# Nanobody designs against an HPr family phosphocarrier protein

Target, an HPr family phosphocarrier protein from Eubacteriales: MVTRRIRLETINDVKSFNTKAIHCPYELDLVSGRYKIDGKSIMGIFSLDLSQPIELHLYCEENDPVVKEFDEFAV

Starting nanobody, numbered sequentially along the chain: QVQLQESGGGLVQAGGSLRLSCAASGSTSNIRAMGWYRQAPGKQRELVAVINSRIILYADSVKGRFTISRDNAKNTVYLQMDSLRPEDTAVYYCNAYERSYYSVDYWGQGTQVTVSS

Predicted complex (target, then binder):
Amino acid sequence: MVTRRIRLETINDVKSFNTKAIHCPYELDLVSGRYKIDGKSIMGIFSLDLSQPIELHLYCEENDPVVKEFDEFAV
Amino acid sequence: QVQLQESGGGLVQAGGSLRLSCAASGSTSNIRAMGWYRQAPGKQRELVAVINSRIILYADSVKGRFTISRDNAKNTVYLQMDSLRPEDTAVYYCNAYERSYYSVDYWGQGTQVTVSS
């Protein structure tokens, strides 16, 4: 499992993230405090407080090239 | 438990307008996002619009024609649909997402919208 701290600041960030997430072959979660949601779910993303950084949990190997797909959201 | 009740569907001519309502009842305190999906015959259910306390997202196919709004005092979400087209014909479903340790969403039974040419 790979973890990254990310920020989804704008509606375009949310749309771009969700598009990449739904095409990702691995499961991924977004974690904010005690809340964990399916990062492929647009409704789940909208349930989080996006004014703060959130934690991406990507269920793949650290060296998987898919990890770079999410670098644009990293903080 | 959360229960969602849609209303406002019906038959309308192309270019017309409809307003859908969805009232949420039950244990609504953890509902942080509400939205609308639609499903046309033989197609997958697709997002139409979603709203939370800060932002709104519309599907590209409805942007500029549909407006989502929420009345927090009534736990009700609305979908104003203007400039309706035959391709908007579908069953429209209300959805509410509960922010909790176990992610749970709730669905209404759906309301039919039929747009005739």

Every structure and every effect on binding described here is a computed prediction, not a measurement.

## R54V

The binder's R54, in CDR2, only grazes the target's D49 and S51. Replacing it with valine is predicted to be damaging, and the starting design is retained. The variant has no reliable binding pose. Arginine may offer a favorable charge near the target's D49, but such faint contacts do little to explain the loss.

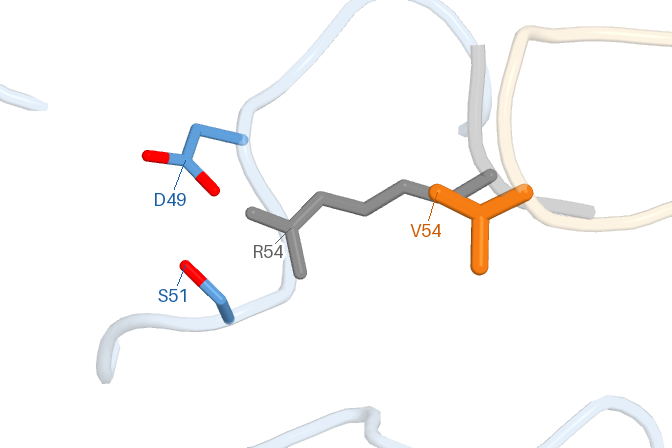
R54V near the target's D49 and S51, with the old side chain in gray, the new one in orange and target residues in blue. These views use one predicted model apiece and draw its polar contacts as dashes; the discussion ignores those that don't recur across predictions.

## L57T

In CDR2, the binder's L57 lies against the target's I11, K15, I42 and F46. With threonine here, the modelled interface deteriorates, and the change is dropped. The binder can no longer be placed with confidence, probably because a shorter, partly polar side chain covers this largely hydrophobic patch poorly.

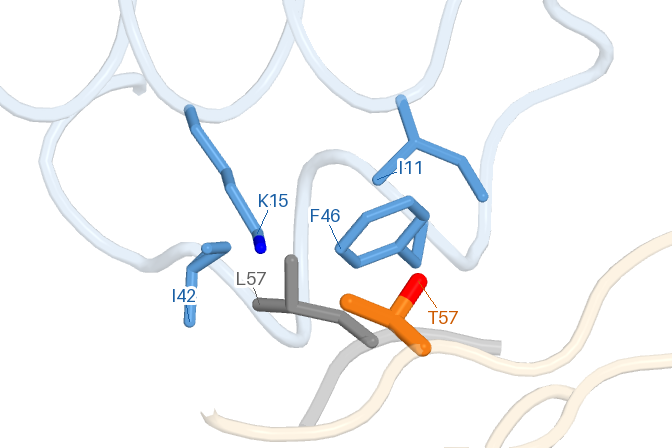
L57T with the target's I11, K15, I42 and F46.

## L57I + S103Q

Isoleucine now replaces the same leucine, while glutamine replaces the binder's S103, a CDR3 residue hydrogen-bonded to the backbone of the target's K36. The pair is predicted to be damaging and is discarded. No dependable pose emerges. Isoleucine branches closer to the backbone than leucine and may fit less well, or glutamine may be too long to preserve the hydrogen bond.

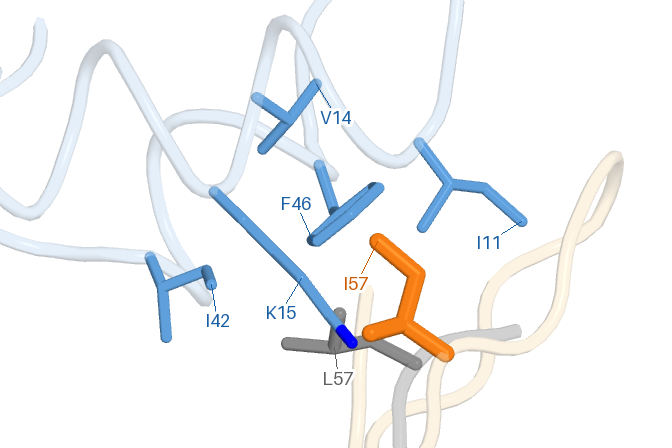
L57I with the target's I11, V14, K15, I42 and F46.

## S100G

The binder's S100, in CDR3, makes only faint contact with the target's Y35 and K36. Glycine is predicted to be advantageous, giving a new best design so far. The backbone of G100 forms a hydrogen bond with the backbone of the target's K36. Glycine's conformational freedom probably lets the loop settle closer to this strand.

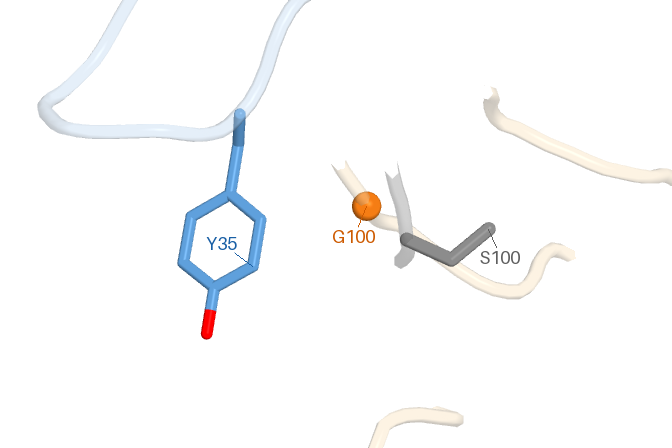
S100G beside the target's Y35.

## I55T + G100Y

Threonine replaces the binder's I55, which rests on the target's F46, and tyrosine replaces G100, the backbone partner of the target's K36. The modelled interface deteriorates sharply, so neither change is kept. The pose becomes uncertain. Threonine offers less hydrophobic surface and tyrosine may crowd or stiffen the loop, but their effects cannot be separated.

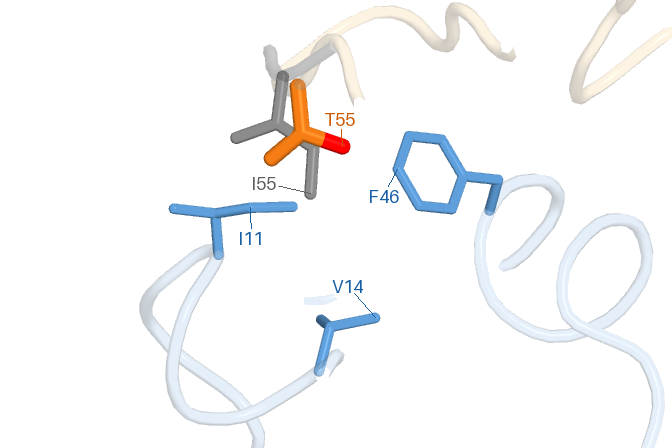
I55T, laid onto the earlier design's pose, with the target's I11, V14 and F46.

## L57S + Y97H

This design changes the binder's L57, on the patch around the target's I42 and F46, and its Y97, a CDR3 residue covering the target's I37, M43, G44 and S47. The combination is predicted to be severely damaging and is set aside. It yields no trustworthy pose. Both replacements are smaller and more polar, so two substantial areas of nonpolar contact probably suffer at once.

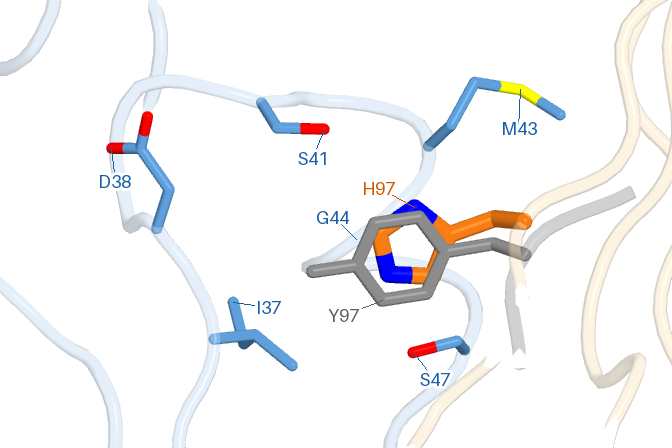
Y97H with the target's I37, D38, S41, M43, G44 and S47.

## I56T

The binder's I56, in CDR2, just brushes the target's I11 and F46. Threonine is predicted to be tolerated, with no real gain, and the best design so far keeps isoleucine. The same light contacts persist, suggesting that position 56 contributes little direct packing, unlike its neighbor L57.

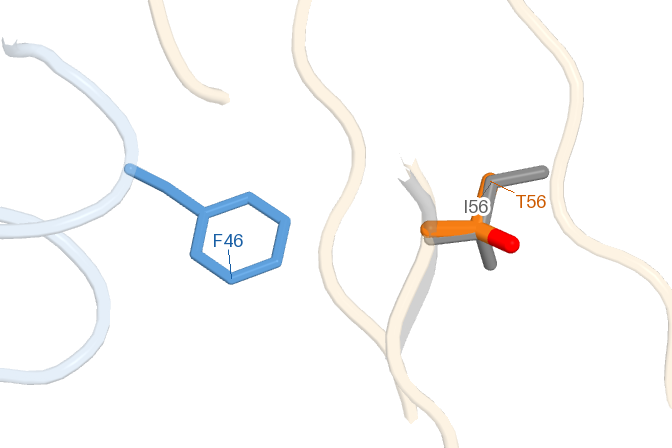
I56T near the target's F46.

## I51R + Y97F

Arginine replaces the binder's I51, which scarcely reaches the target's F46, and phenylalanine replaces Y97 over the target's I37, M43, G44 and S47. The modelled interface improves, and both changes are carried forward.

R51 remains marginal and F97 retains the tyrosine's packing partners, while the backbone hydrogen bond from the binder's G100 to the target's K36 disappears. Removing a hydroxyl may suit this mostly nonpolar site, but the contacts do not explain the gain or assign it to either change.

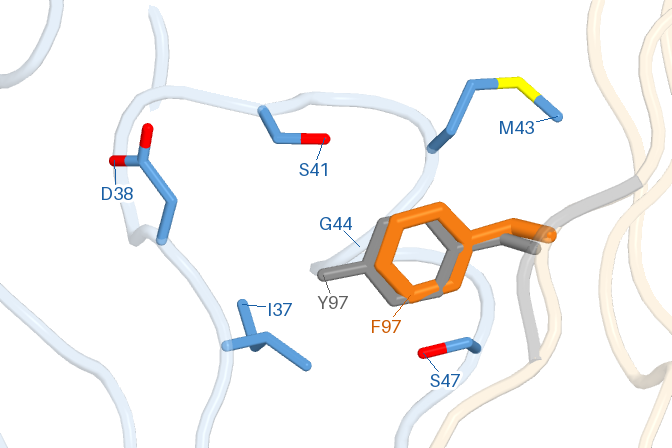
Y97F with the target's I37, D38, S41, M43, G44 and S47.

## S103W

In the best design so far, the binder's S103 only skims the target's K36 and I37. Tryptophan here is predicted to be severely damaging, and serine stays. No convincing pose remains. Together with the earlier design containing S103Q, this suggests that there is little room for a large side chain beside the target's strand.

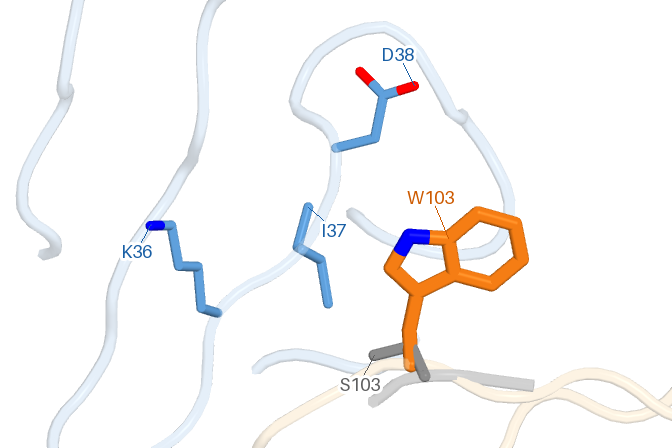
S103W with the target's K36, I37 and D38.

## V50N + G100W

The binder's V50 sits against the target's M43 and F46, and its G100 now lightly touches the target's Y35 and K36. With asparagine and tryptophan in their places, the modelled interface deteriorates greatly, and the pair is dropped. The binder's placement is unresolved. Asparagine may bury a polar amide against hydrophobic side chains, and tryptophan may obstruct the loop. Both aromatic replacements for G100 accompany other changes, so the evidence against them is indirect.

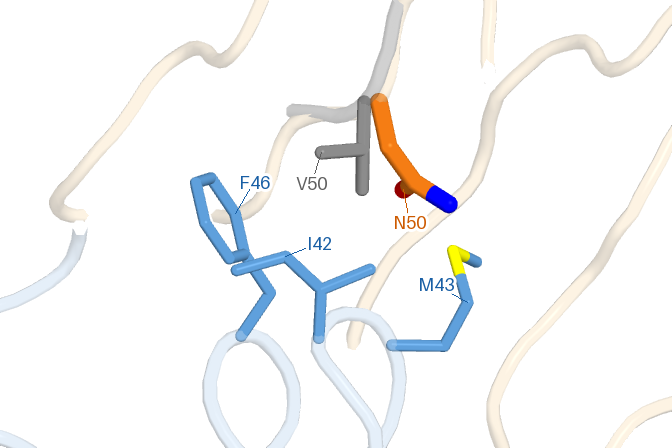
V50N, laid onto the earlier design's pose, with the target's I42, M43 and F46.

## D105E

The binder's D105, in CDR3, has only glancing contact with the target's M43. Lengthening it to glutamate leaves the modelled interface essentially unchanged, and the change is not adopted. E105 touches the methionine just as lightly, as might be expected when charge is conserved at the edge of an interface.

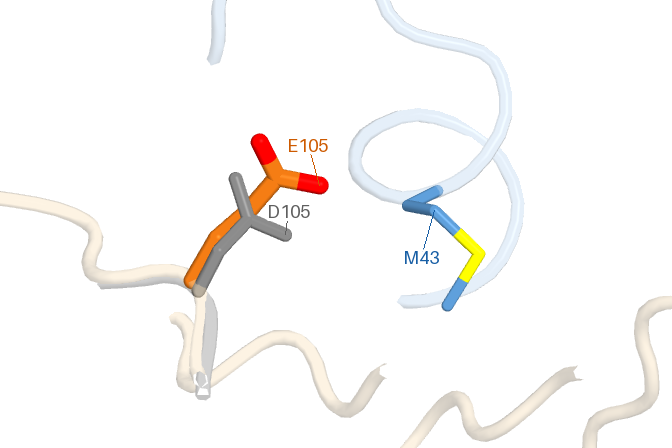
D105E near the target's M43.

## N30M + I56W

Two peripheral binder residues change: N30 in CDR1, which grazes the target's Y35, and I56, which grazes the target's I11 and F46. This design is predicted to be damaging and is not kept. M30 does pack against the target's Y35, while W56 makes no more contact than isoleucine did. The contacts leave the decline unexplained, but show that added packing need not improve a design.

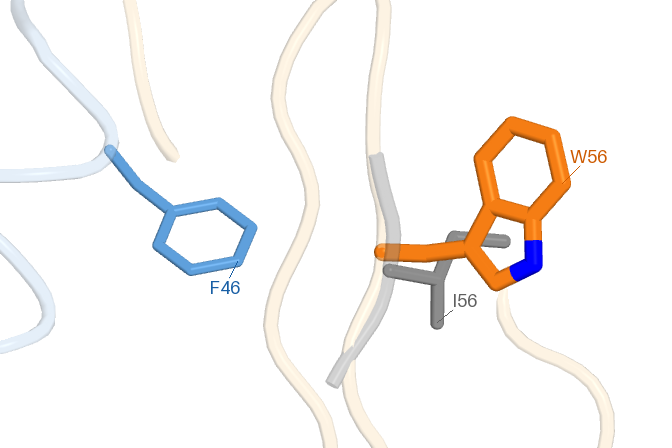
I56W near the target's F46.

## I55M

The binder's I55 now lies against the target's I11 and F46. With methionine in its place, the modelled interface improves, and this becomes the best design so far. M55 keeps both partners and also reaches the target's T10 and V14. Its longer, flexible side chain probably follows this hydrophobic surface better than a branched one. That reading also fits the earlier design containing the short, polar T55.

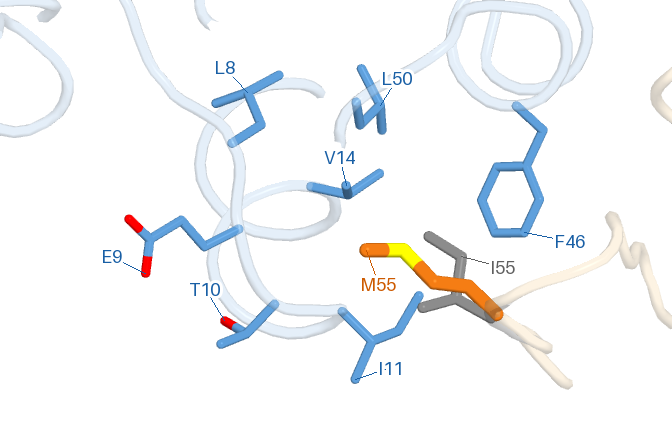
I55M with target residues including T10, I11, V14 and F46.

## R54F + F97T

Phenylalanine replaces the binder's R54, now in faint contact with the target's E9, L50 and S51. Threonine replaces F97, which spans the target's I37, M43, G44 and S47. Together they are predicted to be damaging, and both are discarded.

F54 merely brushes the target's D49, and T97 keeps the target's M43 and S47 but loses I37 and G44. The binder's Y102 gains packing with the target's K36, while its A33 and R99 lose, respectively, packing and a hydrogen bond with the target's S47. Losing the ring's broad coverage is a likely cause, though removing the arginine may also contribute.

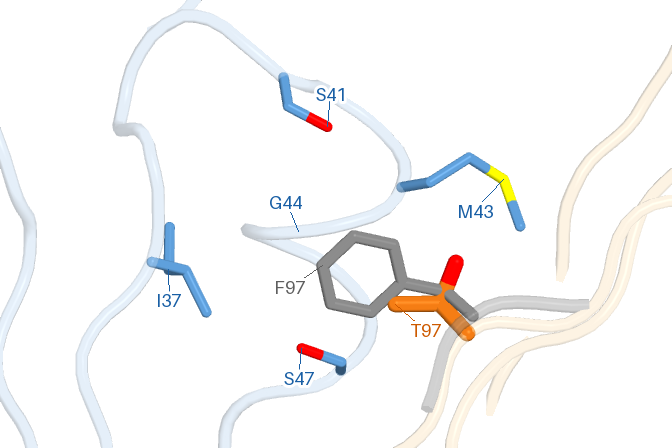
F97T with the target's I37, S41, M43, G44 and S47.

## M34T + R99L

The binder's M34, in CDR1, hardly touches the target's M43. Its R99, in CDR3, lies against the target's Y35 and S47 and hydrogen-bonds to the S47 backbone. Changing them to threonine and leucine is predicted to be advantageous, and both enter the best design so far.

T34 stays peripheral. L99 gives up the hydrogen bond but keeps both packing partners and adds the target's L48, while the binder's M55 loses the target's V14. Better hydrophobic packing at position 99 is a plausible explanation, although a contribution from T34 cannot be excluded.

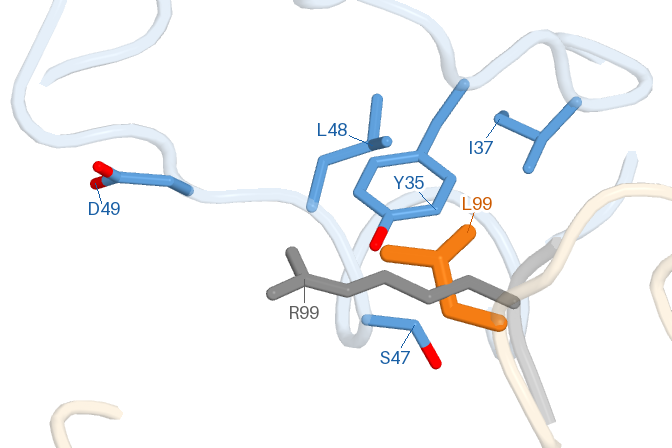
R99L with the target's Y35, I37, S47, L48 and D49.

## L99D

Aspartate replaces the binder's L99, which nestles among the target's Y35, S47 and L48. The modelled interface deteriorates steeply, and leucine is retained.

D99 keeps only a trace of contact with the target's S47, and the binder's F97 loses the target's I37. New packing of the binder's M55 with the target's V14, and of its Y101 with the target's K36, does not compensate. The site probably needs nonpolar surface, which leucine and the stem of arginine supply but a short carboxylate side chain cannot.

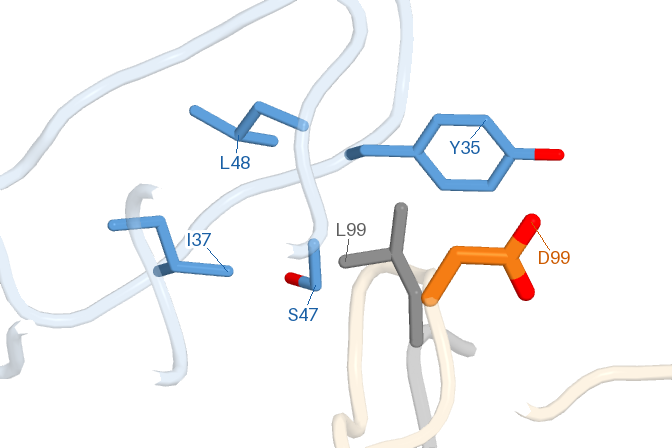
L99D with the target's Y35, I37, S47 and L48.

## The best design overall

The best design carries M34T + I51R + I55M + Y97F + R99L + S100G. It is predicted to be far better than the starting nanobody, and its interface is modelled with confidence.

Final sequence: QVQLQESGGGLVQAGGSLRLSCAASGSTSNIRATGWYRQAPGKQRELVAVRNSRMILYADSVKGRFTISRDNAKNTVYLQMDSLRPEDTAVYYCNAFELGYYSVDYWGQGTQVTVSS

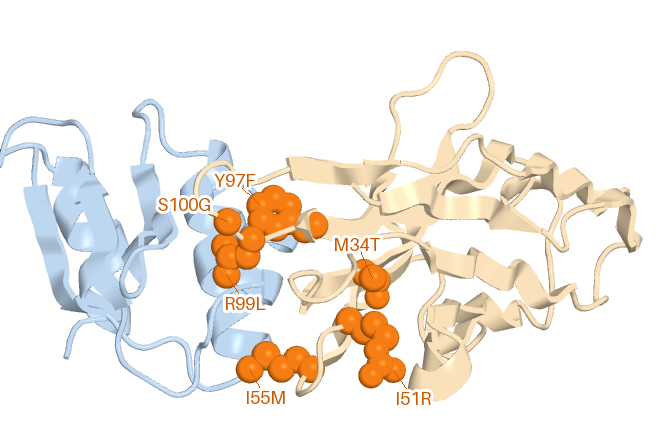
The final complex, with the target in pale blue, the binder in pale orange and side chains that differ from the start as orange spheres.

## What this target wants from a binder

The predictions favor nonpolar coverage of the target's helical residues I42, M43, F46 and S47 and the surface around them. On the CDR2 side, the binder's V50 meets the target's M43 and F46, and its L57 meets the target's I11, I42 and F46. A long, flexible methionine at binder position 55 extends this coverage to the target's T10. On the CDR3 side, the favored arrangement has phenylalanine at binder position 97, across the target's I37, M43, G44 and S47, and leucine at 99, against the target's Y35, S47 and L48.

Other binder residues support this core, though none is changed in these designs. Y37 and N95 contact the target's M43, R32 and A33 contact its S47, and A33 also meets its F46. The binder's N52 hydrogen-bonds to the backbone of the target's F46, and its D60 forms a salt bridge with the target's K15.

The predictions also favor small side chains at binder positions 100 and 103, beside the target's K36, and keeping arginine at 54 despite its light contacts. Threonine at 56 and glutamate at 105 make little difference. The clearest changes to avoid, each tested alone, are valine at 54, threonine at 57, aspartate at 99 and tryptophan at 103. Paired changes also argue, less directly, against small polar residues at 50, 55 and 97 and aromatic ones at 100.